The target is 40S ribosomal protein S12 from Spiruromorpha.

Target sequence: MEAGGDETQVQVPPAETTAAAADEKLDVKTALRRALKSAIVMDGVAKGLHEAAKALDKRQAYFCVLAENCDEPMYAKLVEALCSEHQIPLIRIKDKKQLGEWIGLCKYDKEGKARKVVGCSCVVVRDYGQDDAARAFLQEYFDSQKKS

Starting binder: NSIRDELFEFLEELERAKRRSSRRLRRIIRIMIRLFKELIGEFERGEISDEEIEREMRFFRKILKELVEDDYEEQLEDEDDDSDDERFRRYRR

Folding the sequences together gives this model.
């Protein structure tokens, strides 16, 4: 809520935890999770190396996600080289099981908790879907990384 | 040695696949060749074991096979651009 930033920055929240919620700011991990969820709804995620490479070759990719705990060293090197060759932004995350859960490679129990998660080492997003805030955050994040 | 011979035979296979591939796939195979040459170098310097290099070669071979098969199917679809419904893969039979 940027409107309250200059004259009424004295906010209501005596509860310190809710103050963080009232000034919620996306970070890379949260924006990524939301963007992946939004993309899945649009069937806009290529899962695994084969589909990812196809999407990159067809220039249908907005960005790629690579899990750092991939069991195959050459898998990661190939994904990194493909992204570099096609000039596609790459985000790394620590856990392939978390990536698998975020893109729905799991079963859900009656309470909605993910079960039997299959790890996924690489995805490419072809369609951001409808989460404009997550999209905008990630696009700005990638723009800030382009000089590296 | 036998493993070294297999490595160079696969490198030749990658080069042949590159020459036969569409422009789209050729870039990917070029990257695979660069990485595989690096892997051969690591093996020759003793930095990875026989078991490791054999596992990596199987990985590259699997990926190459999948990419080449997909590329061939796409080339056929491009040449037969009105056939998504019925004339998908007649050559399979």
């Amino acid at each position: 809520m940027e409107a309250g930033g200059d004259e009424t920055q004295v906010q209501v929240p005596p509860a310190e935890t809710t103050a963080a919620a009232a000034d919620e700011k996306l970070d890379v991990k949260t924006a990524l999770r939301r963007a992946l969820k939004s993309a899945i709804v649009m069937d806009g995620v290529a899962k695994g190396l084969h589909e990812a490479a196809k999407a990159l070759d067809k220039r249908q990719a907005y960005f790629c996600v690579l899990a750092e705990n991939c069991d195959e060293p050459m898998y990661a090197k190939l994904v990194e080289a493909l992204c570099s060759e096609h000039q596609i932004p790459l985000i790394r995350i620590k856990d392939k099981k978390q990536l698998g859960e975020w893109i729905g490679l799991c079963k859900y129990d009656k309470e909605g908790k993910a079960r039997k998660v299959v790890g996924c080492s690489c995805v490419v997003v072809r369609d951001y879907g409808q989460d404009d805030a997550a999209r905008a955050f990630l696009q700005e994040y990638f723009d800030s990384q382009k000089k590296s | 040695n036998s493993i070294r011979d297999e490595l160079f035979e696969f490198l030749e296979e990658l080069e042949r696949a590159k020459r036969r591939s569409s422009r789209r796939l050729r870039r990917i195979i070029r990257i695979m060749i660069r990485l595989f040459k690096e892997l051969i170098g690591e093996f020759e310097r003793g930095e990875i074991s026989d078991e490791e290099i054999e596992r990596e070669m199987r990985f590259f071979r699997k990926i190459l096979k999948e990419l080449v098969e997909d590329d061939y199917e796409e080339q056929l679809e491009d040449e037969d651009d009105d056939s998504d419904d019925e004339r998908f893969r007649r050559y399979r039979r």

All structures and binding effects described here are computational predictions, with no experimental measurements behind them.

Round 1 introduces F59W+I63E into helix 3 of the binder, where Phe59 rests on target Glu72, Met74 and Tyr75, and Ile63 on target Leu49. The pair is predicted to stabilize the complex and becomes the template. Both new side chains keep these partners, but the binder shifts, bringing its Ile28 against target Leu49 and Leu78 and breaking its Asp70 salt bridge to target Lys54. The larger indole may cover the Met74 patch better, although neither swap is tested alone.

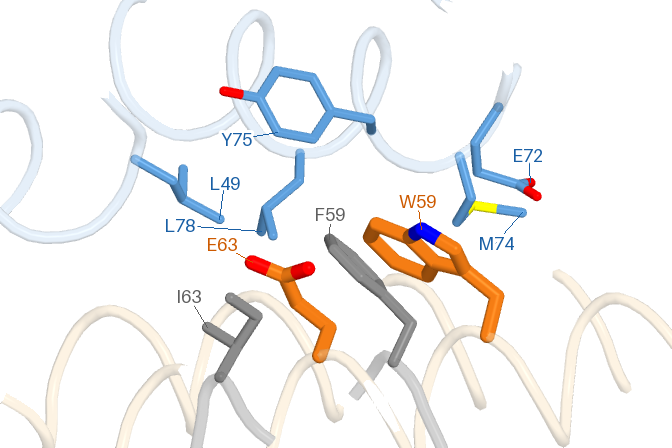
F59W+I63E near target Leu49, Glu72, Met74 and Tyr75, with old side chains gray, new ones orange and target residues blue. Dashes in these pictures mark polar contacts in a single prediction; only those that persist from model to model count as bonds in the text.

Round 2 tries R24K+L67Q+D70S+F88Q. Binder Leu67 and Asp70 lie against target His50, while Arg24 in helix 2 and Phe88 in a loop have no lasting contact. The set is predicted to destabilize the complex strongly and is dropped. Gln67 hydrogen-bonds to target His50 and Ser70 stays against it, but binder Ile28 leaves target Leu49 and Leu82. The new polar contact may be poor compensation for lost nonpolar packing.

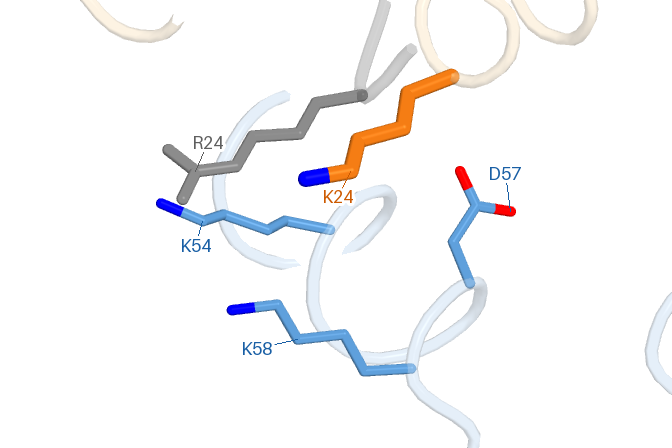
R24K beside target Lys54, Asp57 and Lys58.

Round 3 combines I31F+W59Y. In helix 2, binder Ile31 sits among target Leu78, Ala81, Leu82 and Glu85, while Trp59 covers target Glu72, Met74 and Tyr75. Large destabilization is predicted, and the template stays. The variant cannot be placed reliably, so its contacts are unknown. A phenyl ring might crowd the target helix, or tyrosine might cover less surface than tryptophan.

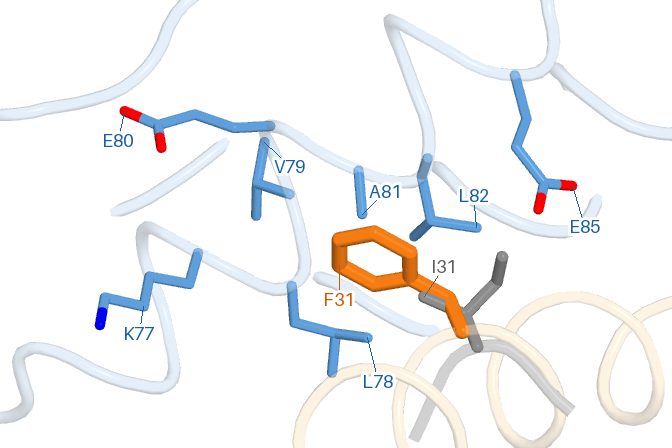
I31F, overlaid on the template's pose, with target Leu78, Ala81, Leu82 and Glu85.

Round 4 makes I28L+F60M+D71V+D85R. Binder Ile28 touches target Leu49, Leu78 and Leu82, and Phe60 touches target Met74; the binder's Asp71 and Asp85 have no steady partners. Predicted stability is essentially unchanged, and the swaps are not kept. Leu28 retains only target Leu82, Met60 stays on target Met74, and Val71 grazes target His50. Binder Leu35 and Trp59 pick up target Met74 and Leu78, respectively, so nonpolar packing seems merely redistributed.

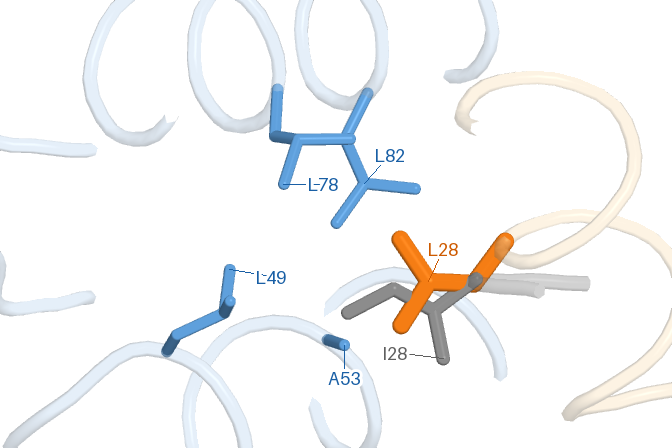
I28L with target Leu49, Ala53, Leu78 and Leu82.

Round 5 tests L67F alone, at a helix 3 position where leucine touches only target His50. The swap is predicted to stabilize the complex and enters the template. Phe67 spreads across target Leu49, His50 and Ala53, and binder Arg24 meets target Asp57, although binder Ile28 loses its packing on the target's leucines. A broad, flat ring probably suits this surface because it can lie against the histidine while covering the nonpolar residues beside it.

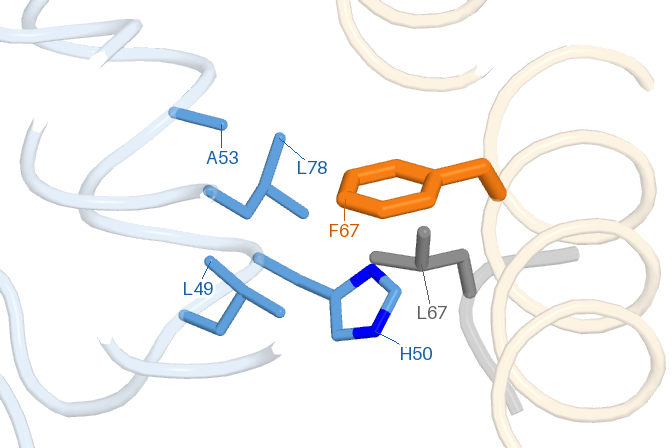
L67F with target Leu49, His50, Ala53 and Leu78.

Round 6 applies W59N+E63Y. Binder Trp59 lies on target Glu72, Met74 and Tyr75, and Glu63 now hydrogen-bonds to target His50. The pair is predicted to destabilize the complex and is discarded. Asn59 makes no lasting contact. The binder moves, and Tyr63 takes over the vacated patch, packing on target Met74 and Tyr75 and hydrogen-bonding to target Glu72. A ring supplied from the next helical turn apparently cannot replace both the indole and the bond to target His50.

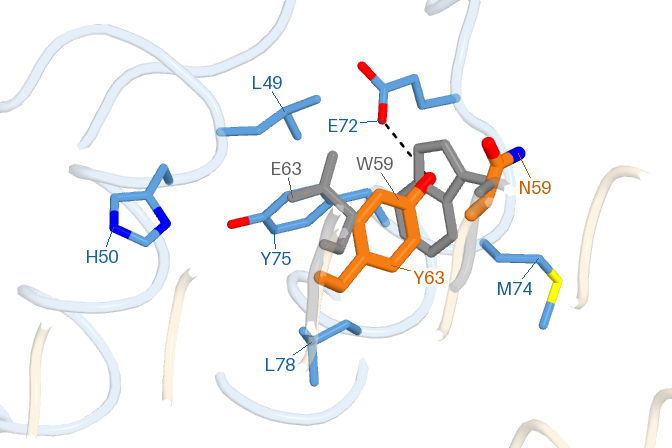
W59N+E63Y with target His50, Glu72, Met74 and Tyr75.

In round 7, R24H replaces the binder arginine that leans on target Asp57. No appreciable change in stability is predicted, so the template keeps arginine. His24 packs on the same aspartate. Elsewhere, binder Met32 gains target Leu78 and binder Glu42 loses a salt bridge to target Lys77. Either side chain seems able to provide the modest packing at position 24.

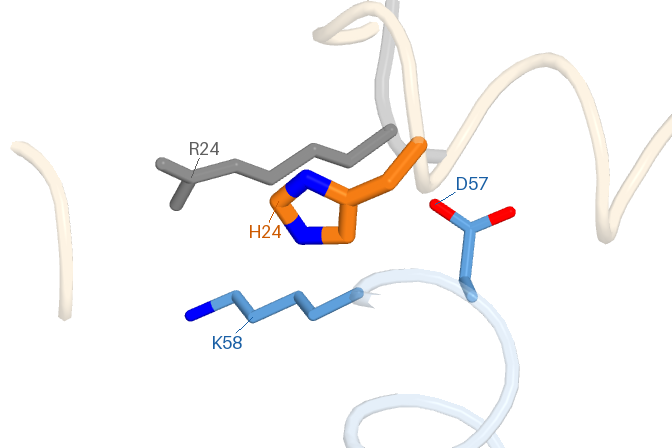
R24H beside target Asp57 and Lys58.

Round 8 examines R30E+E66A. Binder Arg30, in helix 2, forms a salt bridge with target Glu85, and Glu66, in helix 3, hydrogen-bonds to target His50. Together the swaps are predicted to destabilize the complex, and both are left behind. Glu30 has no steady partner, and Ala66 only brushes the histidine. Reversing a charge near target Glu85 and removing a hydrogen-bond acceptor are both plausible causes.

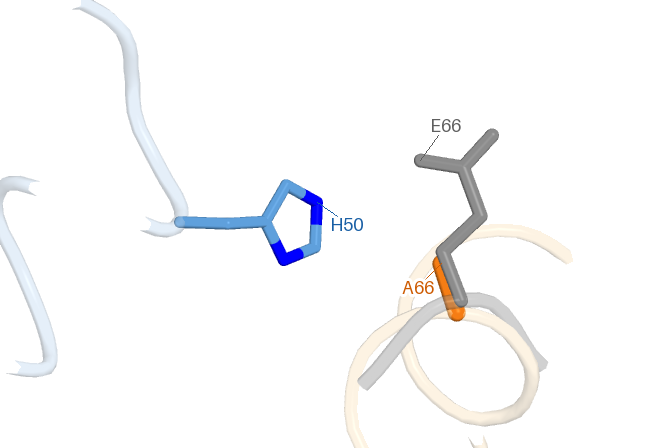
E66A next to target His50.

Round 9 brings in I28L+L35Y+E56Q+D70P. Binder Leu35 packs on target Lys77 and Leu78, and Glu56 lies near the like-charged target Glu72. Binder Ile28 skims target Ala53 and Leu82, as Asp70 does target His50 and Lys54. The prediction is severe destabilization, with no trustworthy pose, and the template stands. Proline could disrupt helix 3 and tyrosine could be too bulky at position 35, but no contacts are available to support either idea.

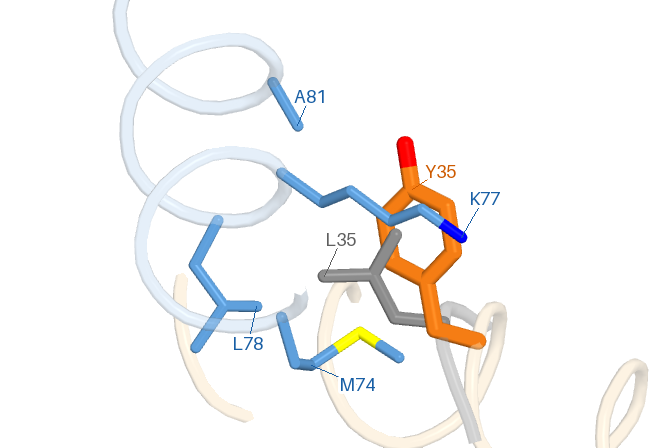
L35Y with target Met74, Lys77, Leu78 and Ala81.

Round 10 pairs R24H+Y91I, changing the binder arginine on target Asp57 and a loop tyrosine with no regular target contact. The complex is predicted to be about as stable as before, and neither swap is retained. His24 now hydrogen-bonds to the aspartate as well as packing on it, while Ile91 finds no partner. Such an exposed bond may gain little over hydrogen bonding to water.

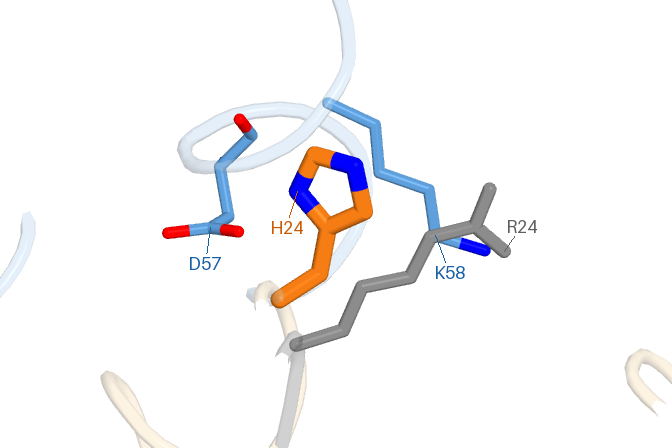
R24H with target Asp57 and Lys58.

Round 11 tests D70Q, where the binder's aspartate only lightly touches target His50 and Lys54. The predicted effect is neutral, and the template is unchanged. Gln70 packs on target His50 and hydrogen-bonds to its backbone. Giving up a negative charge near the lysine may offset these contacts.

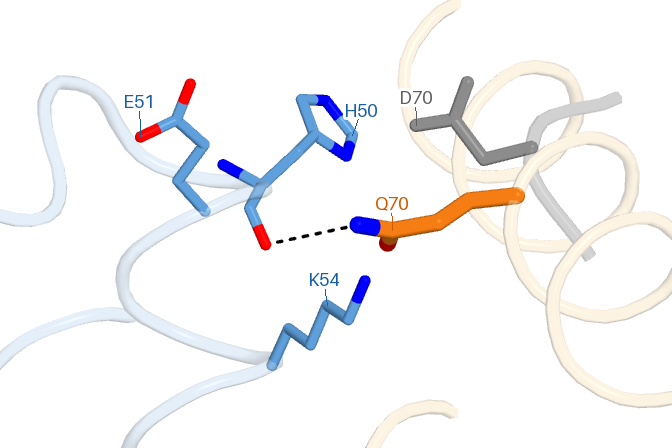
D70Q with target His50, Glu51 and Lys54.

Round 12 makes R24H+I31T+M57R+D80G. Binder Arg24 touches target Asp57, and Ile31 touches target Leu78, Ala81, Leu82 and Glu85; binder Met57 and Asp80, in helix 3, have no steady target contacts. The combination is predicted to stabilize the complex and becomes the template. Thr31 gives up target Ala81 but keeps the other partners and hydrogen-bonds to Glu85, although binder Arg30 loses its bridge to that glutamate. Binder His24 and Arg27 both hydrogen-bond to target Asp57, and His24 also reaches target Lys58, while Arg57 and Gly80 remain unpartnered. Threonine, with a methyl and a hydroxyl, plausibly fits a site where leucines adjoin an acid. R24H was neutral alone, but no variant isolates the source of the gain.

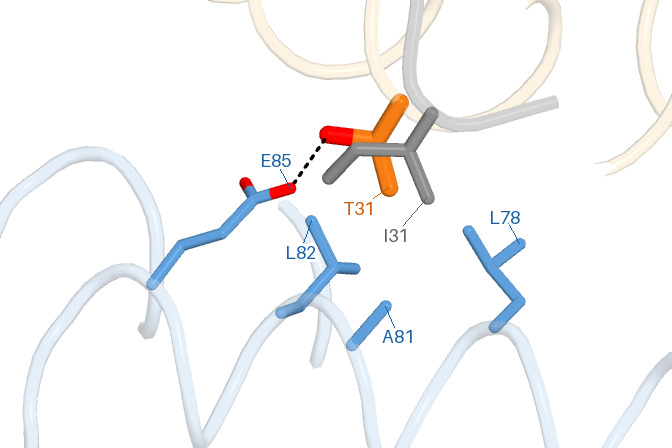
I31T with target Leu78, Ala81, Leu82 and Glu85.

Round 13 tries I28L+F67M+R90H+R93E. Binder Ile28 contacts target Ala53 and Asp57, Phe67 contacts target His50 and Ala53, and the loop arginines have no stable partners. The swaps are predicted to destabilize the complex markedly and are set aside. Met67 keeps only target His50, Leu28 trades target Asp57 for Leu78 and Leu82, and binder Arg27 loses its bond to the target backbone. Since I28L was tolerated in round 4 and L67F helped alone, loss of the ring is the likelier cause.

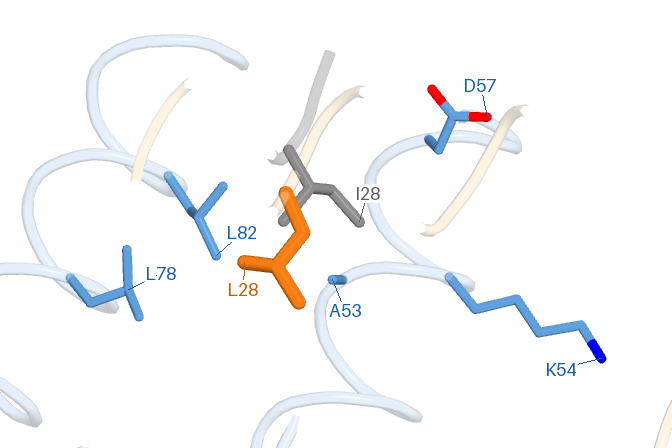
I28L with target Ala53, Asp57, Leu78 and Leu82.

Round 14 isolates W59Y, with the binder's tryptophan now spanning target Leu49, Glu72, Met74 and Tyr75. This swap is predicted to destabilize the complex greatly, so tryptophan stays. Tyr59 keeps these partners except Leu49, which binder Glu63 also loses, and binder Arg27 and Ile28 loosen their hold on target Asp57. The indole's extra breadth probably helps seat the whole binder, and its loss could also account for round 3.

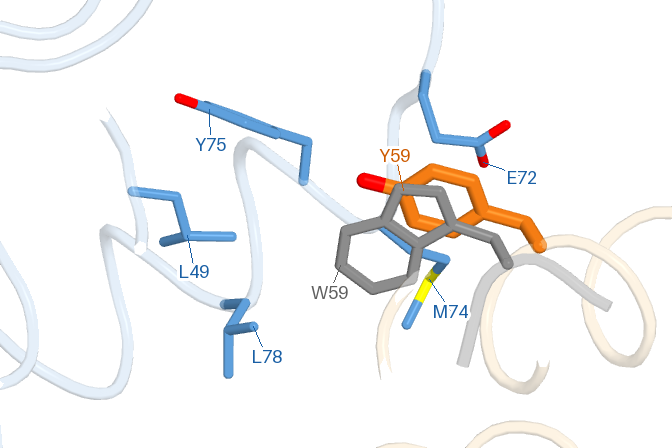
W59Y with target Leu49, Glu72, Met74 and Tyr75.

Round 15 alters helix 3 with W59R+F60I+E63L+E66N. Binder Trp59 covers its usual patch, Phe60 touches target Met74, Glu63 packs on target Leu49, and Glu63 and Glu66 both hydrogen-bond to target His50. A large predicted destabilization leaves the template in place. Ile60 holds on to target Met74, but Arg59 only skims target Glu72 and Pro73, Leu63 just reaches target Leu78, and Asn66 has no partner. Losing both the aromatic cover and the histidine bonds is the probable cost.

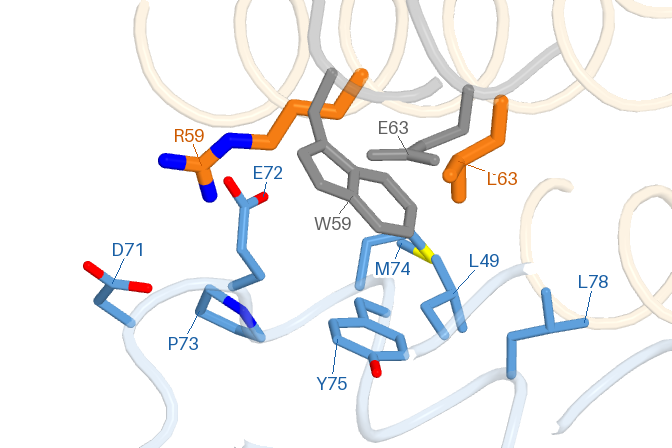
W59R+E63L with target Leu49, Glu72, Pro73, Met74 and Leu78.

Round 16 tests E56K, where the binder's glutamate packs on target Met74 close to the like-charged target Glu72. The swap is predicted to destabilize the complex and is not adopted. Lys56 keeps the packing and forms a salt bridge with that glutamate, yet binder Trp59 loses target Leu49, and binder Arg27 and Ile28 lose contacts with target Asp57. The new ion pair may draw the binder away from a better overall fit.

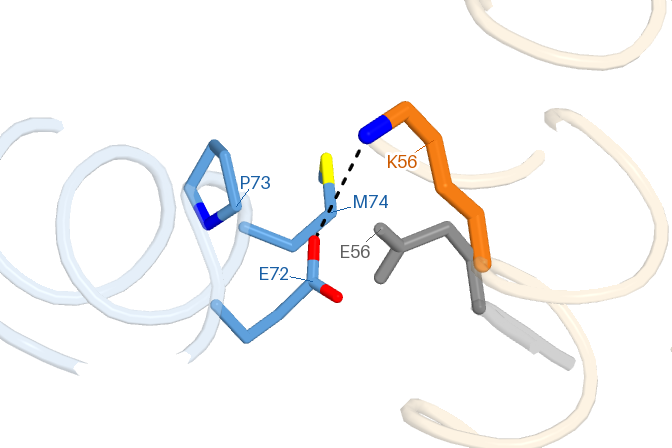
E56K with target Glu72, Pro73 and Met74.

Round 17 applies D70Q+D78T. In this template binder Asp70 forms a salt bridge with target Lys54, while binder Asp78, further along helix 3, has no steady contact. Predicted stability stays about level, and the template is retained. Gln70 exchanges the bridge for packing on target His50, binder Glu66 packs on that histidine instead of hydrogen-bonding to it, and Thr78 has no partner. As in round 11, the alternatives at position 70 appear roughly equivalent.

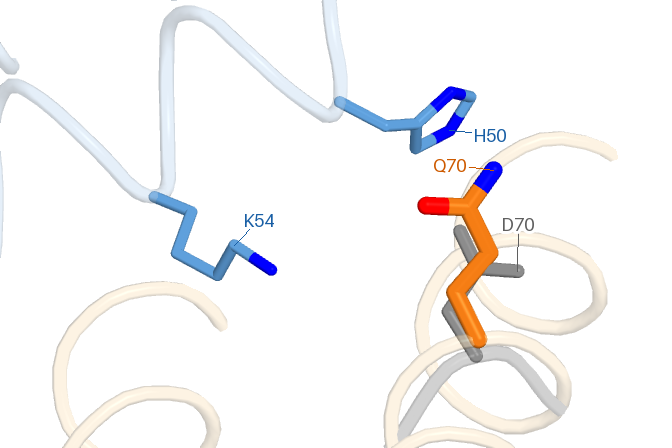
D70Q with target His50 and Lys54.

The best design is the round 12 template, which carries R24H+I31T+M57R+F59W+I63E+L67F+D80G. Its interface is modelled with confidence, and it is predicted to form a far more stable complex than the starting binder.

Final binder: NSIRDELFEFLEELERAKRRSSRHLRRIIRTMIRLFKELIGEFERGEISDEEIERERRWFRKELKEFVEDDYEEQLEDEGDDSDDERFRRYRR

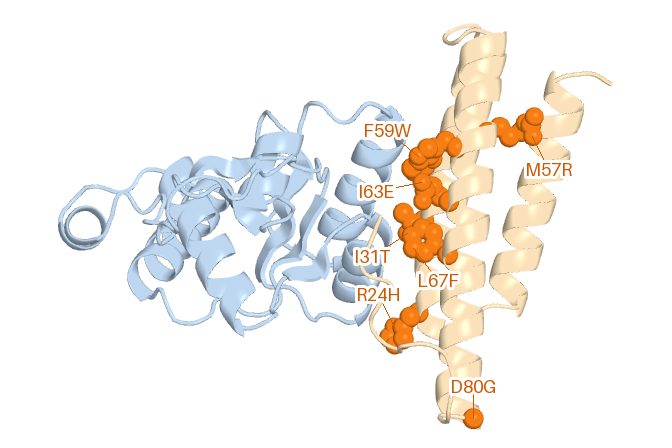
The final complex, with the target pale blue, the binder pale orange and side chains that differ from the start as orange spheres.

For this target, the predictions favor large aromatic side chains on helix 3: tryptophan at binder position 59, over target Leu49, Glu72, Met74 and Tyr75, and phenylalanine at 67, over target His50 and Ala53. These preferences are the clearest because each is supported by a single swap. With less certainty, they favor glutamates at binder positions 63 and 66 to hydrogen-bond to target His50. On helix 2, the favored design places a compact threonine at 31 between the target's leucines and Glu85, Met32 and Leu35 on target Leu78, and His24, Arg27 and Ile28 around target Asp57. Position 24 also accepts arginine, and 70 accepts aspartate or glutamine.

The predictions argue against replacing Trp59, even with tyrosine, and against lysine at binder position 56 despite its salt bridge. Combinations that remove Phe67 or the bonds to target His50, add bulk at binder positions 31 or 35, or put proline in helix 3 also fare poorly, though blame within them is uncertain. An added polar contact is not enough for a predicted gain, and it seems best sought where the aromatic packing stays intact.